User: The target is a DUF1934 domain-containing protein from bacteria.

Target sequence: MKNNVLISLTSIQWQEDEKNETELLTKARHIRENGWDIISYEDTSATGFEGSVTTIKVDDCRNASITREGTANSVLSLEIGRKHFCQYGTPYGNLQIGVYTHAIENTLAENGRLYLKYTLDLNSSYLSDNEIIMTVQAQN

Starting minibinder: NEEEQRELAREFAEFIDRLDDEEFAEFFAEIGKEIRIFMPGPYDIGGDRSLRRQARRFRRSMSGRRRWIERIERELRRQ

Co-folded model of the target and the binder:
């Protein structure tokens, strides 16, 4: 994996009026391919998924995905105007994570920034509102 | 579909409502790792105290929603 950028990723999680905010600063690889910006970085103990690679893909303004591969494997799909679901079985029954996307603002080419905003639910019951703010800076 | 999602939410709320506070905390903690897989960003999204706060707020949100639904159902039965 050939890193070419330094990224700052701020993750903000809201539950009503309670805010949880965290920031990750890490080396990453940023490429643009077939209309998609693809940003990947190695997870560490700081992200809680050491041994995985996280990949964020985003088109200009409508679709994004956040995938994790390695010691953890997951896909979060974001699409303006369409709710997405992920299902998995547990000892407590089937759980369904729903994601409703409010914003995909990709200005990576213009100012090195990406903004995502979405709402998560668990079995159709509200869980949290989430914001991702990413800044990408060349590492040369 | 929308009808299936409402039934799922209702069944889930009824399951959660049967748990006492300690049972619910254990439930939420045990599935919290799975939920985190779907949340990007740093590992420490508030630690154990934040998870407990998230659990309480999630449960409170469901209780308020359930009371509202029950009120609506009572109104419809009166008609």
């Amino acid at each position: 994996m050939k890193n070419n950028v330094l990224i700052s990723l701020t993750s903000i999680q809201w539950q009503e009026d309670e805010k949880n905010e965290t920031e990750l600063l890490t080396k990453a690889r940023h490429i643009r391919e077939n209309g998609w910006d693809i940003i990947s970085y190695e997870d560490t103990s700081a992200t809680g998924f050491e041994g995985s690679v996280t990949t964020i893909k985003v088109d200009d303004c409508r679709n994004a995905s956040i995938t994790r591969e390695g010691t953890a494997n997951s896909v979060l799909s974001l699409e303006i105007g369409r709710k997405h679901f992920c299902q998995y079985g547990t000892p407590y029954g089937n759980l369904q994570i729903g994601v409703y996307t409010h914003a995909i603002e990709n200005t990576l080419a213009e100012n090195g920034r990406l903004y995502l905003k979405y709402t998560l639910d668990l079995n159709s019951s509200y869980l949290s509102d989430n914001e991702i703010i990413m800044t990408v800076q060349a590492q040369n | 579909n929308e009808e299936e999602q409402r039934e799922l939410a209702r069944e889930f709320a009824e399951f959660i409502d049967r748990l006492d506070d300690e049972e619910f905390a254990e439930f939420f903690a045990e599935i919290g790792k799975e939920i985190r897989i779907f949340m990007p960003g740093p590992y420490d999204i508030g630690g154990d105290r934040s998870l407990r706060r998230q659990a309480r707020r999630f449960r409170r949100s469901m209780s308020g929603r359930r009371r509202w639904i029950e009120r609506i159902e009572r109104e419809l039965r009166r008609q």

Advisor: All structures and binding changes discussed here are computed predictions, with no measurement to confirm them.

User: What does Arg57 to Lys do, in the binder's third helix?

Advisor: Arg57 forms salt bridges with the target's Glu16, Asp17 and Glu18. The mutation is predicted to be neutral, so the starting design remains the parent. Lysine pairs only with Asp17, and keeping a positive charge beside this acidic patch may be enough.

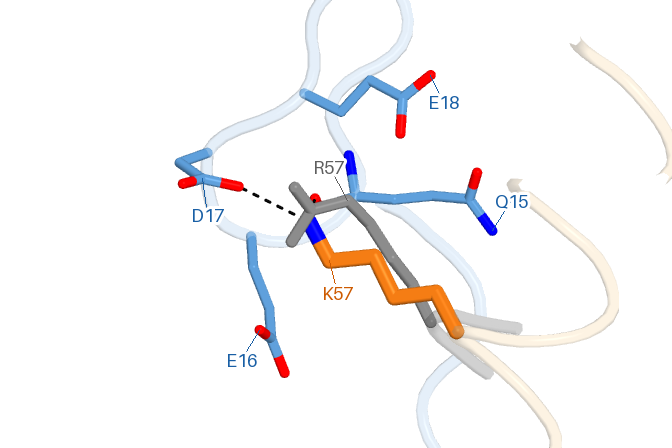
Arg57 to Lys beside target Glu16, Asp17 and Glu18, with the old side chain gray, the new one orange and target residues blue. Each close-up shows one of several predicted models, with close polar atoms joined by dashes; the text counts only contacts that most of the models share.

User: What about Phe12 to His in the first helix, with Glu34 to Phe in the second?

Advisor: Phe12 rests on the target's Leu122 and Asn123, and Glu34 on its Tyr88. Computed binding is about unchanged, and the parent stays. His12 hydrogen-bonds to the target's Asn94 backbone, while Phe34 spreads over Tyr88, Leu95 and Ile97. Contacts lost elsewhere may offset these gains.

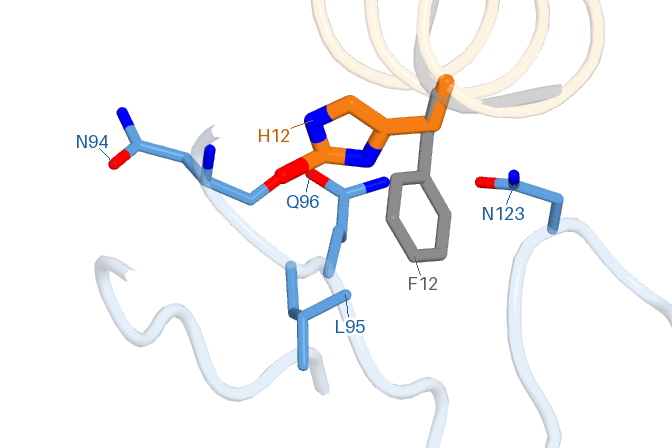
Phe12 to His near target Asn94, Leu95 and Asn123, with the old binder overlaid on the new pose.

User: And Leu8 to Arg, Ile37 to Leu and Phe38 to Ile?

Advisor: Leu8, in the first helix, touches the target's Asn123. At the second helix's end, Ile37 contacts target Phe49, Ser74 and Arg68, and Phe38 contacts Cys86 and Ile97. Predicted affinity is higher, making this the parent. Arg8 retains Asn123, Leu37 adds a backbone hydrogen bond to Ser74, and Ile38 sits against Leu76 and Ile97. The aliphatic pair may fit the target's strands better, though no mutation can be credited alone.

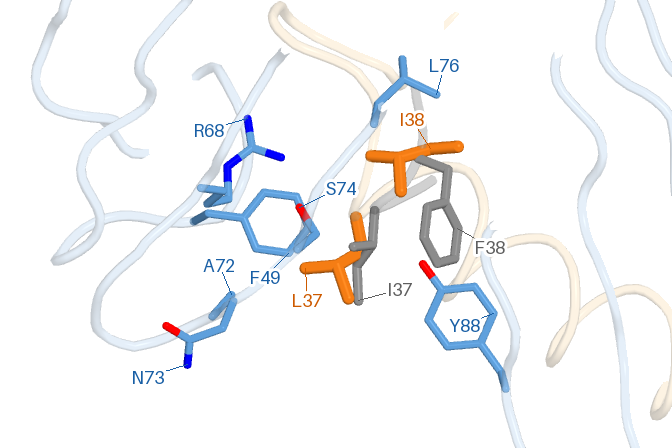
Ile37 to Leu and Phe38 to Ile among target Phe49, Arg68, Ser74 and Leu76.

User: How do Glu30 to Asp and Met39 to Ala fare?

Advisor: Glu30, in the second helix, has no lasting target contact. Met39, in the following loop, makes a backbone hydrogen bond with the target's Arg68. The modelled interface deteriorates, and both mutations are dropped. Asp30 only grazes target Tyr92, and Ala39 loses the bond. Neighbouring loop contacts change too, suggesting that alanine supports the loop less well.

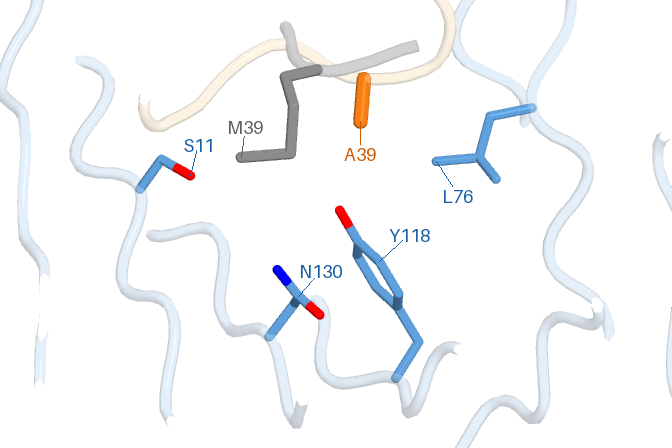
Met39 to Ala near target Leu76 and Tyr118.

User: What happens with Phe27 to Met?

Advisor: This second-helix ring lies against the target's Tyr92, Leu95 and Leu122. Predicted affinity holds steady, and the parent is kept. Methionine touches only Tyr92, so the leucine contacts seem dispensable here.

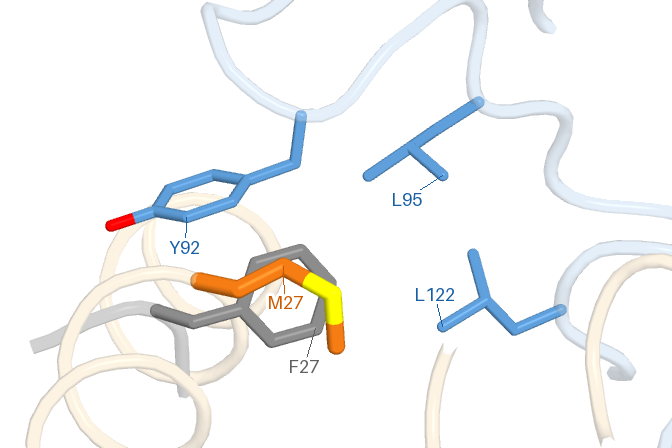
Phe27 to Met beside target Tyr92, Leu95 and Leu122.

User: And Gln5 to Glu, in the first helix?

Advisor: Gln5 only brushes the target's Lys83 and Ser124. The mutation is predicted to be beneficial and joins the parent. Glu5 forms a salt bridge with Lys83, which probably outweighs repulsion from the target's nearby Asp121.

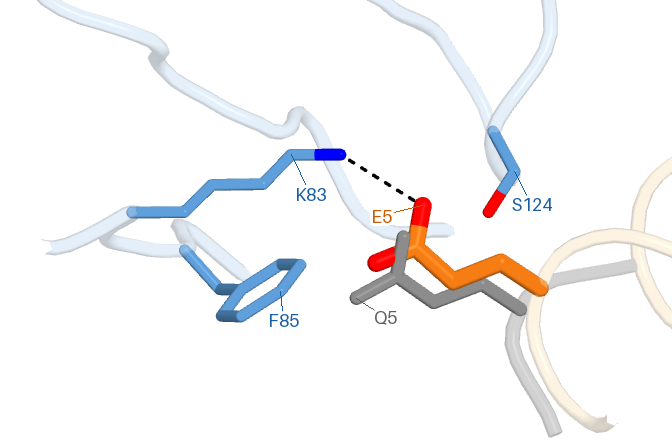
Gln5 to Glu near target Lys83, Phe85 and Ser124.

User: What comes of Phe27 to Tyr with Met39 to Gln?

Advisor: Phe27 here contacts the target's Tyr92 and Leu95, and Met39 bonds to Arg68 through its backbone. The modelled interaction gets stronger, so both are carried forward. Tyr27 stays on Tyr92, while Gln39 keeps the backbone bond and adds a hydrogen bond to target Tyr118. That polar pairing is a plausible reason, although the mutations are not tested separately.

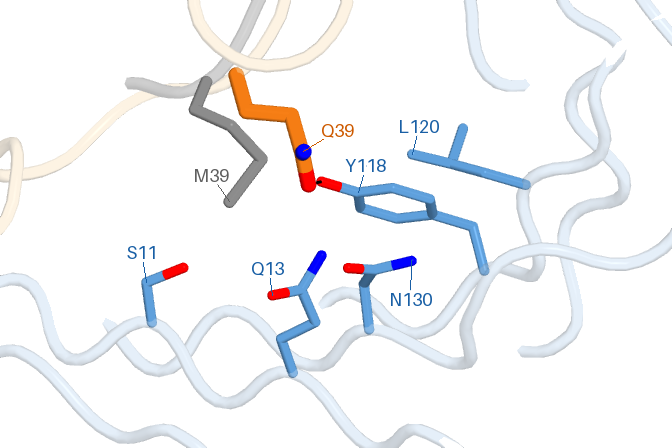
Met39 to Gln near target Gln13, Tyr118 and Asn130.

User: How about Arg8 to Asp, Phe12 to Met and Phe28 to Ile?

Advisor: Arg8 lies on the target's Asn123 and Ser124, and Phe12 on Leu122 and Asn123. Phe28, in the second helix, skims Leu122 and Leu127. Computed binding goes down sharply, and the variant is discarded. Asp8 and Ile28 make no stable contact, Met12 hardly any, and the binder shifts, breaking its Glu5 salt bridge. Together, the smaller side chains may leave the first helix poorly anchored.

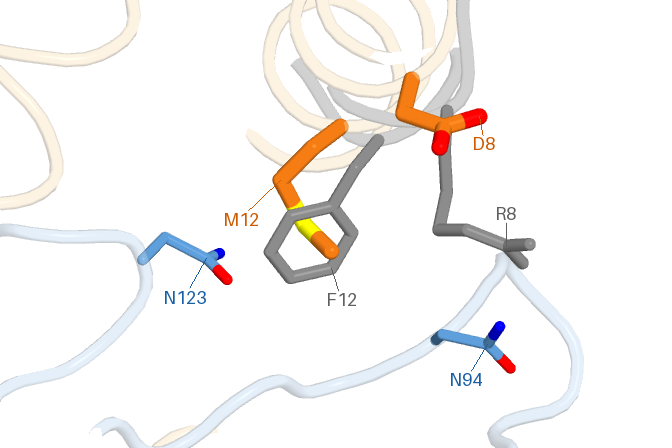
Arg8 to Asp and Phe12 to Met near target Asn94 and Asn123, with the old binder overlaid on the new pose.

User: And Arg8 to Lys, Ile31 to Val and Leu37 to Ile?

Advisor: Arg8 touches the target's Asn123 and Ser124, Ile31 in the second helix touches Leu95, and Leu37 meets Phe49, Arg68 and Ser74. The combination is predicted to be deleterious and is not kept. Val31 gains Leu122 and Ile37 retains the backbone bonds, but Lys8 loses its hold and the Glu5 salt bridge disappears. A loosened first helix may again be responsible.

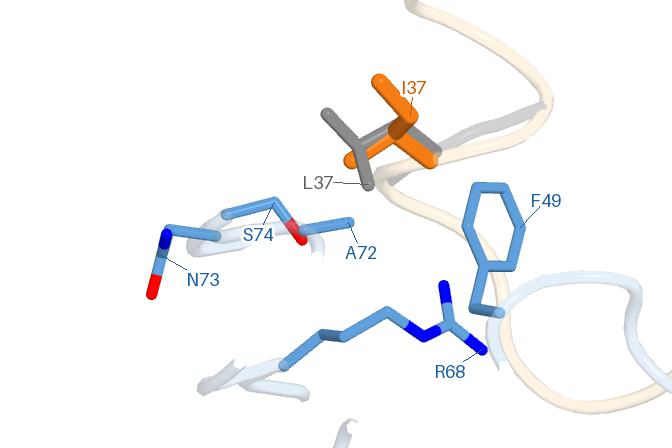
Leu37 to Ile beside target Phe49, Arg68 and Ser74.

User: What does the binder's Trp68 to Glu do?

Advisor: Trp68, in the third helix, has no persistent contact with the target. Predicted affinity is higher, and this becomes the parent. Glu68 makes no such contact either, so the interface does not explain the gain.

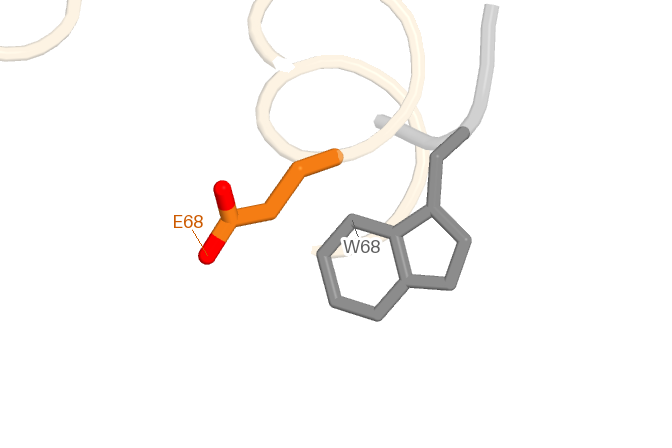
Trp68 to Glu, with no target residue close enough to draw.

User: What about Lys33 to Tyr with Arg36 to Gly, both in the second helix?

Advisor: Lys33 scarcely reaches the target's Phe49, while Arg36 lies against it. The modelled interface improves, and both mutations enter the parent. Tyr33 takes over the Phe49 contact, and the Gly36 backbone hydrogen-bonds to target Arg68. Aromatic packing may help, as may removing positive charge near that arginine, but their shares are unknown.

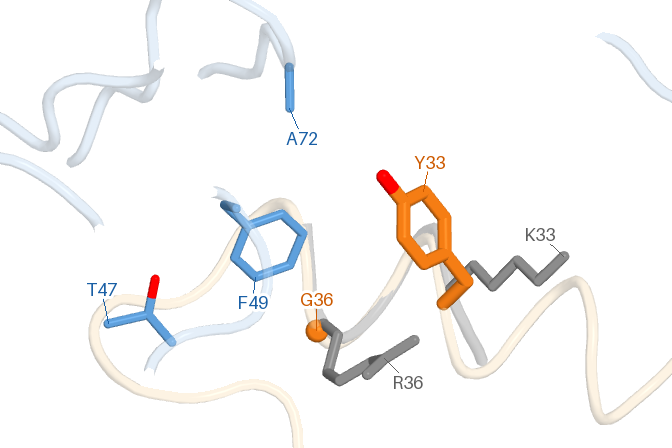
Lys33 to Tyr and Arg36 to Gly near target Thr47, Phe49 and Ala72.

User: And Arg8 to Ile?

Advisor: Arg8 now contacts the target's Gln96 and Asn123. Computed binding goes down, so arginine stays. Isoleucine reaches only Asn123, suggesting that arginine's length and polar tip suit this polar surface better.

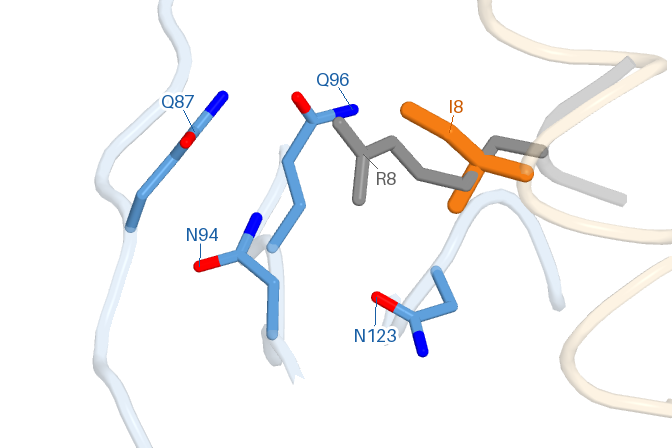
Arg8 to Ile near target Gln96 and Asn123.

User: How do Gly32 to Gln, Ile35 to Val and Ile38 to Leu turn out?

Advisor: All lie in the second helix. Gly32 has no regular contact, Ile35 touches the target's Ile97, Leu122 and Leu127, and Ile38 touches Leu76, Tyr88 and Ile97. The modelled interaction gets much weaker, leaving the parent in place. The binder shifts: Gln32 bonds to target Gln13, Val35 loses Leu122 and Leu127, and Leu38 moves to another patch around Leu9 and Leu24. The central hydrophobic fit seems sensitive to shape, though any of these mutations could be responsible.

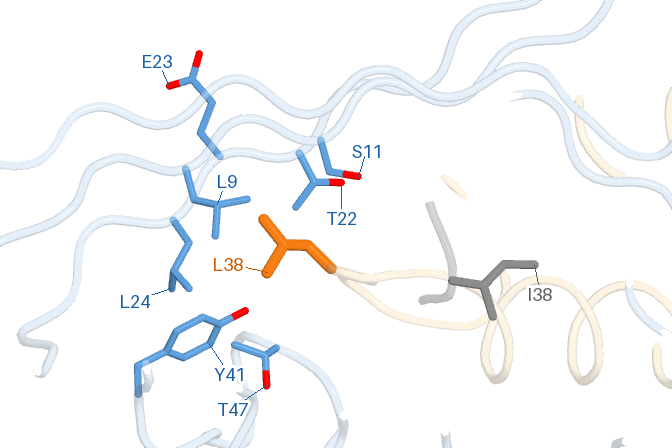
Ile38 to Leu near target Leu9, Thr22, Leu24 and Thr47, with the old binder overlaid on the new pose.

User: What follows from Phe58 to Tyr, in the third helix?

Advisor: Phe58 nestles against the target's Leu122, Ser125, Tyr126 and Leu127. Predicted affinity is lower, and phenylalanine is retained. Tyrosine keeps only the leucines, perhaps because its hydroxyl fits poorly in this largely nonpolar spot.

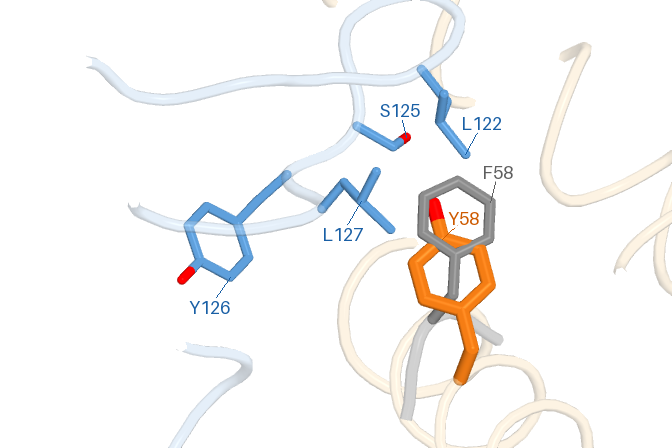
Phe58 to Tyr among target Leu122, Ser125, Tyr126 and Leu127.

User: And Ser61 to Tyr, a turn further along?

Advisor: Ser61 hydrogen-bonds to the backbone of the target's Tyr126. The mutation is predicted to be deleterious and is set aside. Tyr61 leans on Tyr126 but loses the bond, which its bulky ring apparently cannot make up for.

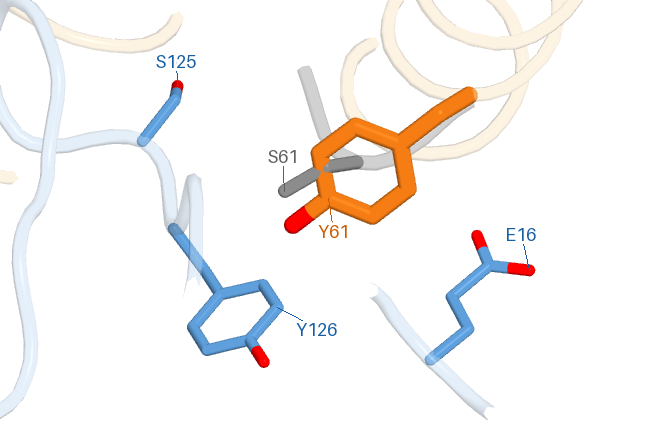
Ser61 to Tyr near target Ser125 and Tyr126.

User: What if Ser61 to Tyr comes with Pro42 to Ile?

Advisor: Pro42, in the binder's loop, sits on the target's Thr22 and Leu24, while Ser61 bonds to Tyr126. The modelled interface deteriorates, so the parent stands. Ile42 adds target Thr47, but Tyr61 again lacks the hydrogen bond. Since Tyr61 alone is predicted to be deleterious, the effect of Ile42 is unclear.

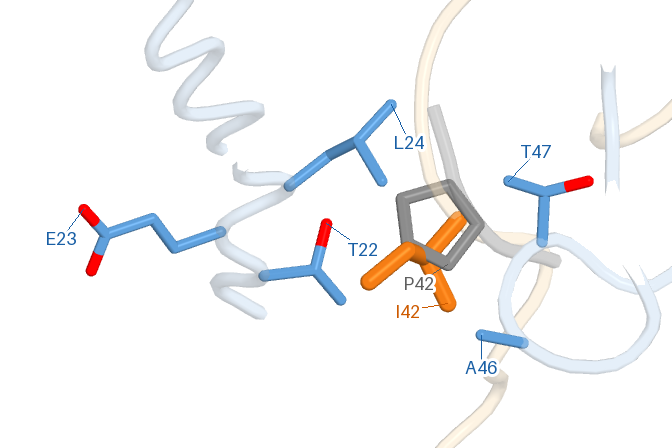
Pro42 to Ile near target Thr22, Leu24 and Thr47.

User: Which design is best overall?

Advisor: It is the variant that introduces Tyr33 and Gly36, also carrying Glu5, Arg8, Tyr27, Leu37, Ile38, Gln39 and Glu68. Its predicted binding is far stronger than the starting design's, and its interface is modelled with confidence.

Final sequence: NEEEERERAREFAEFIDRLDDEEFAEYFAEIGYEIGLIQPGPYDIGGDRSLRRQARRFRRSMSGRRREIERIERELRRQ

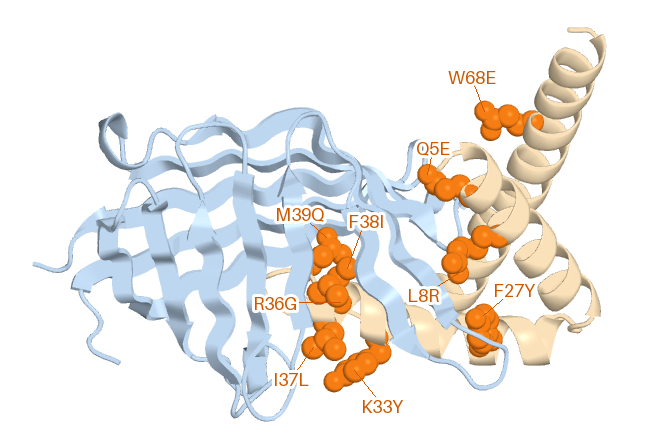
The final complex, with the target pale blue, the binder pale orange and side chains that differ from the start as orange spheres.

User: What does this target want from a binder?

Advisor: The predictions favor a hydrophobic centre, with binder Ile31, Ile35, Ile38 and Phe58 covering the target's Leu76, Leu95, Ile97, Leu122 and Leu127. Binder Tyr33 and Leu37 meet target Phe49, while the backbone from Gly36 into the loop hydrogen-bonds to target Arg68.

Around that centre, they favor matched polar groups on the binder: an acid at position 5 for Lys83, arginine at 8 for Gln96 and Asn123, glutamine at 39 for Tyr118, a positive charge at 57 for the acidic patch, and a small hydrogen-bonding residue at 61 for the Tyr126 backbone. Position 27 is more tolerant.

The predictions argue against shortening Arg8, putting tyrosine at 58 or 61, and, less certainly, trimming position 39 to alanine or reshaping positions 32, 35 and 38 together.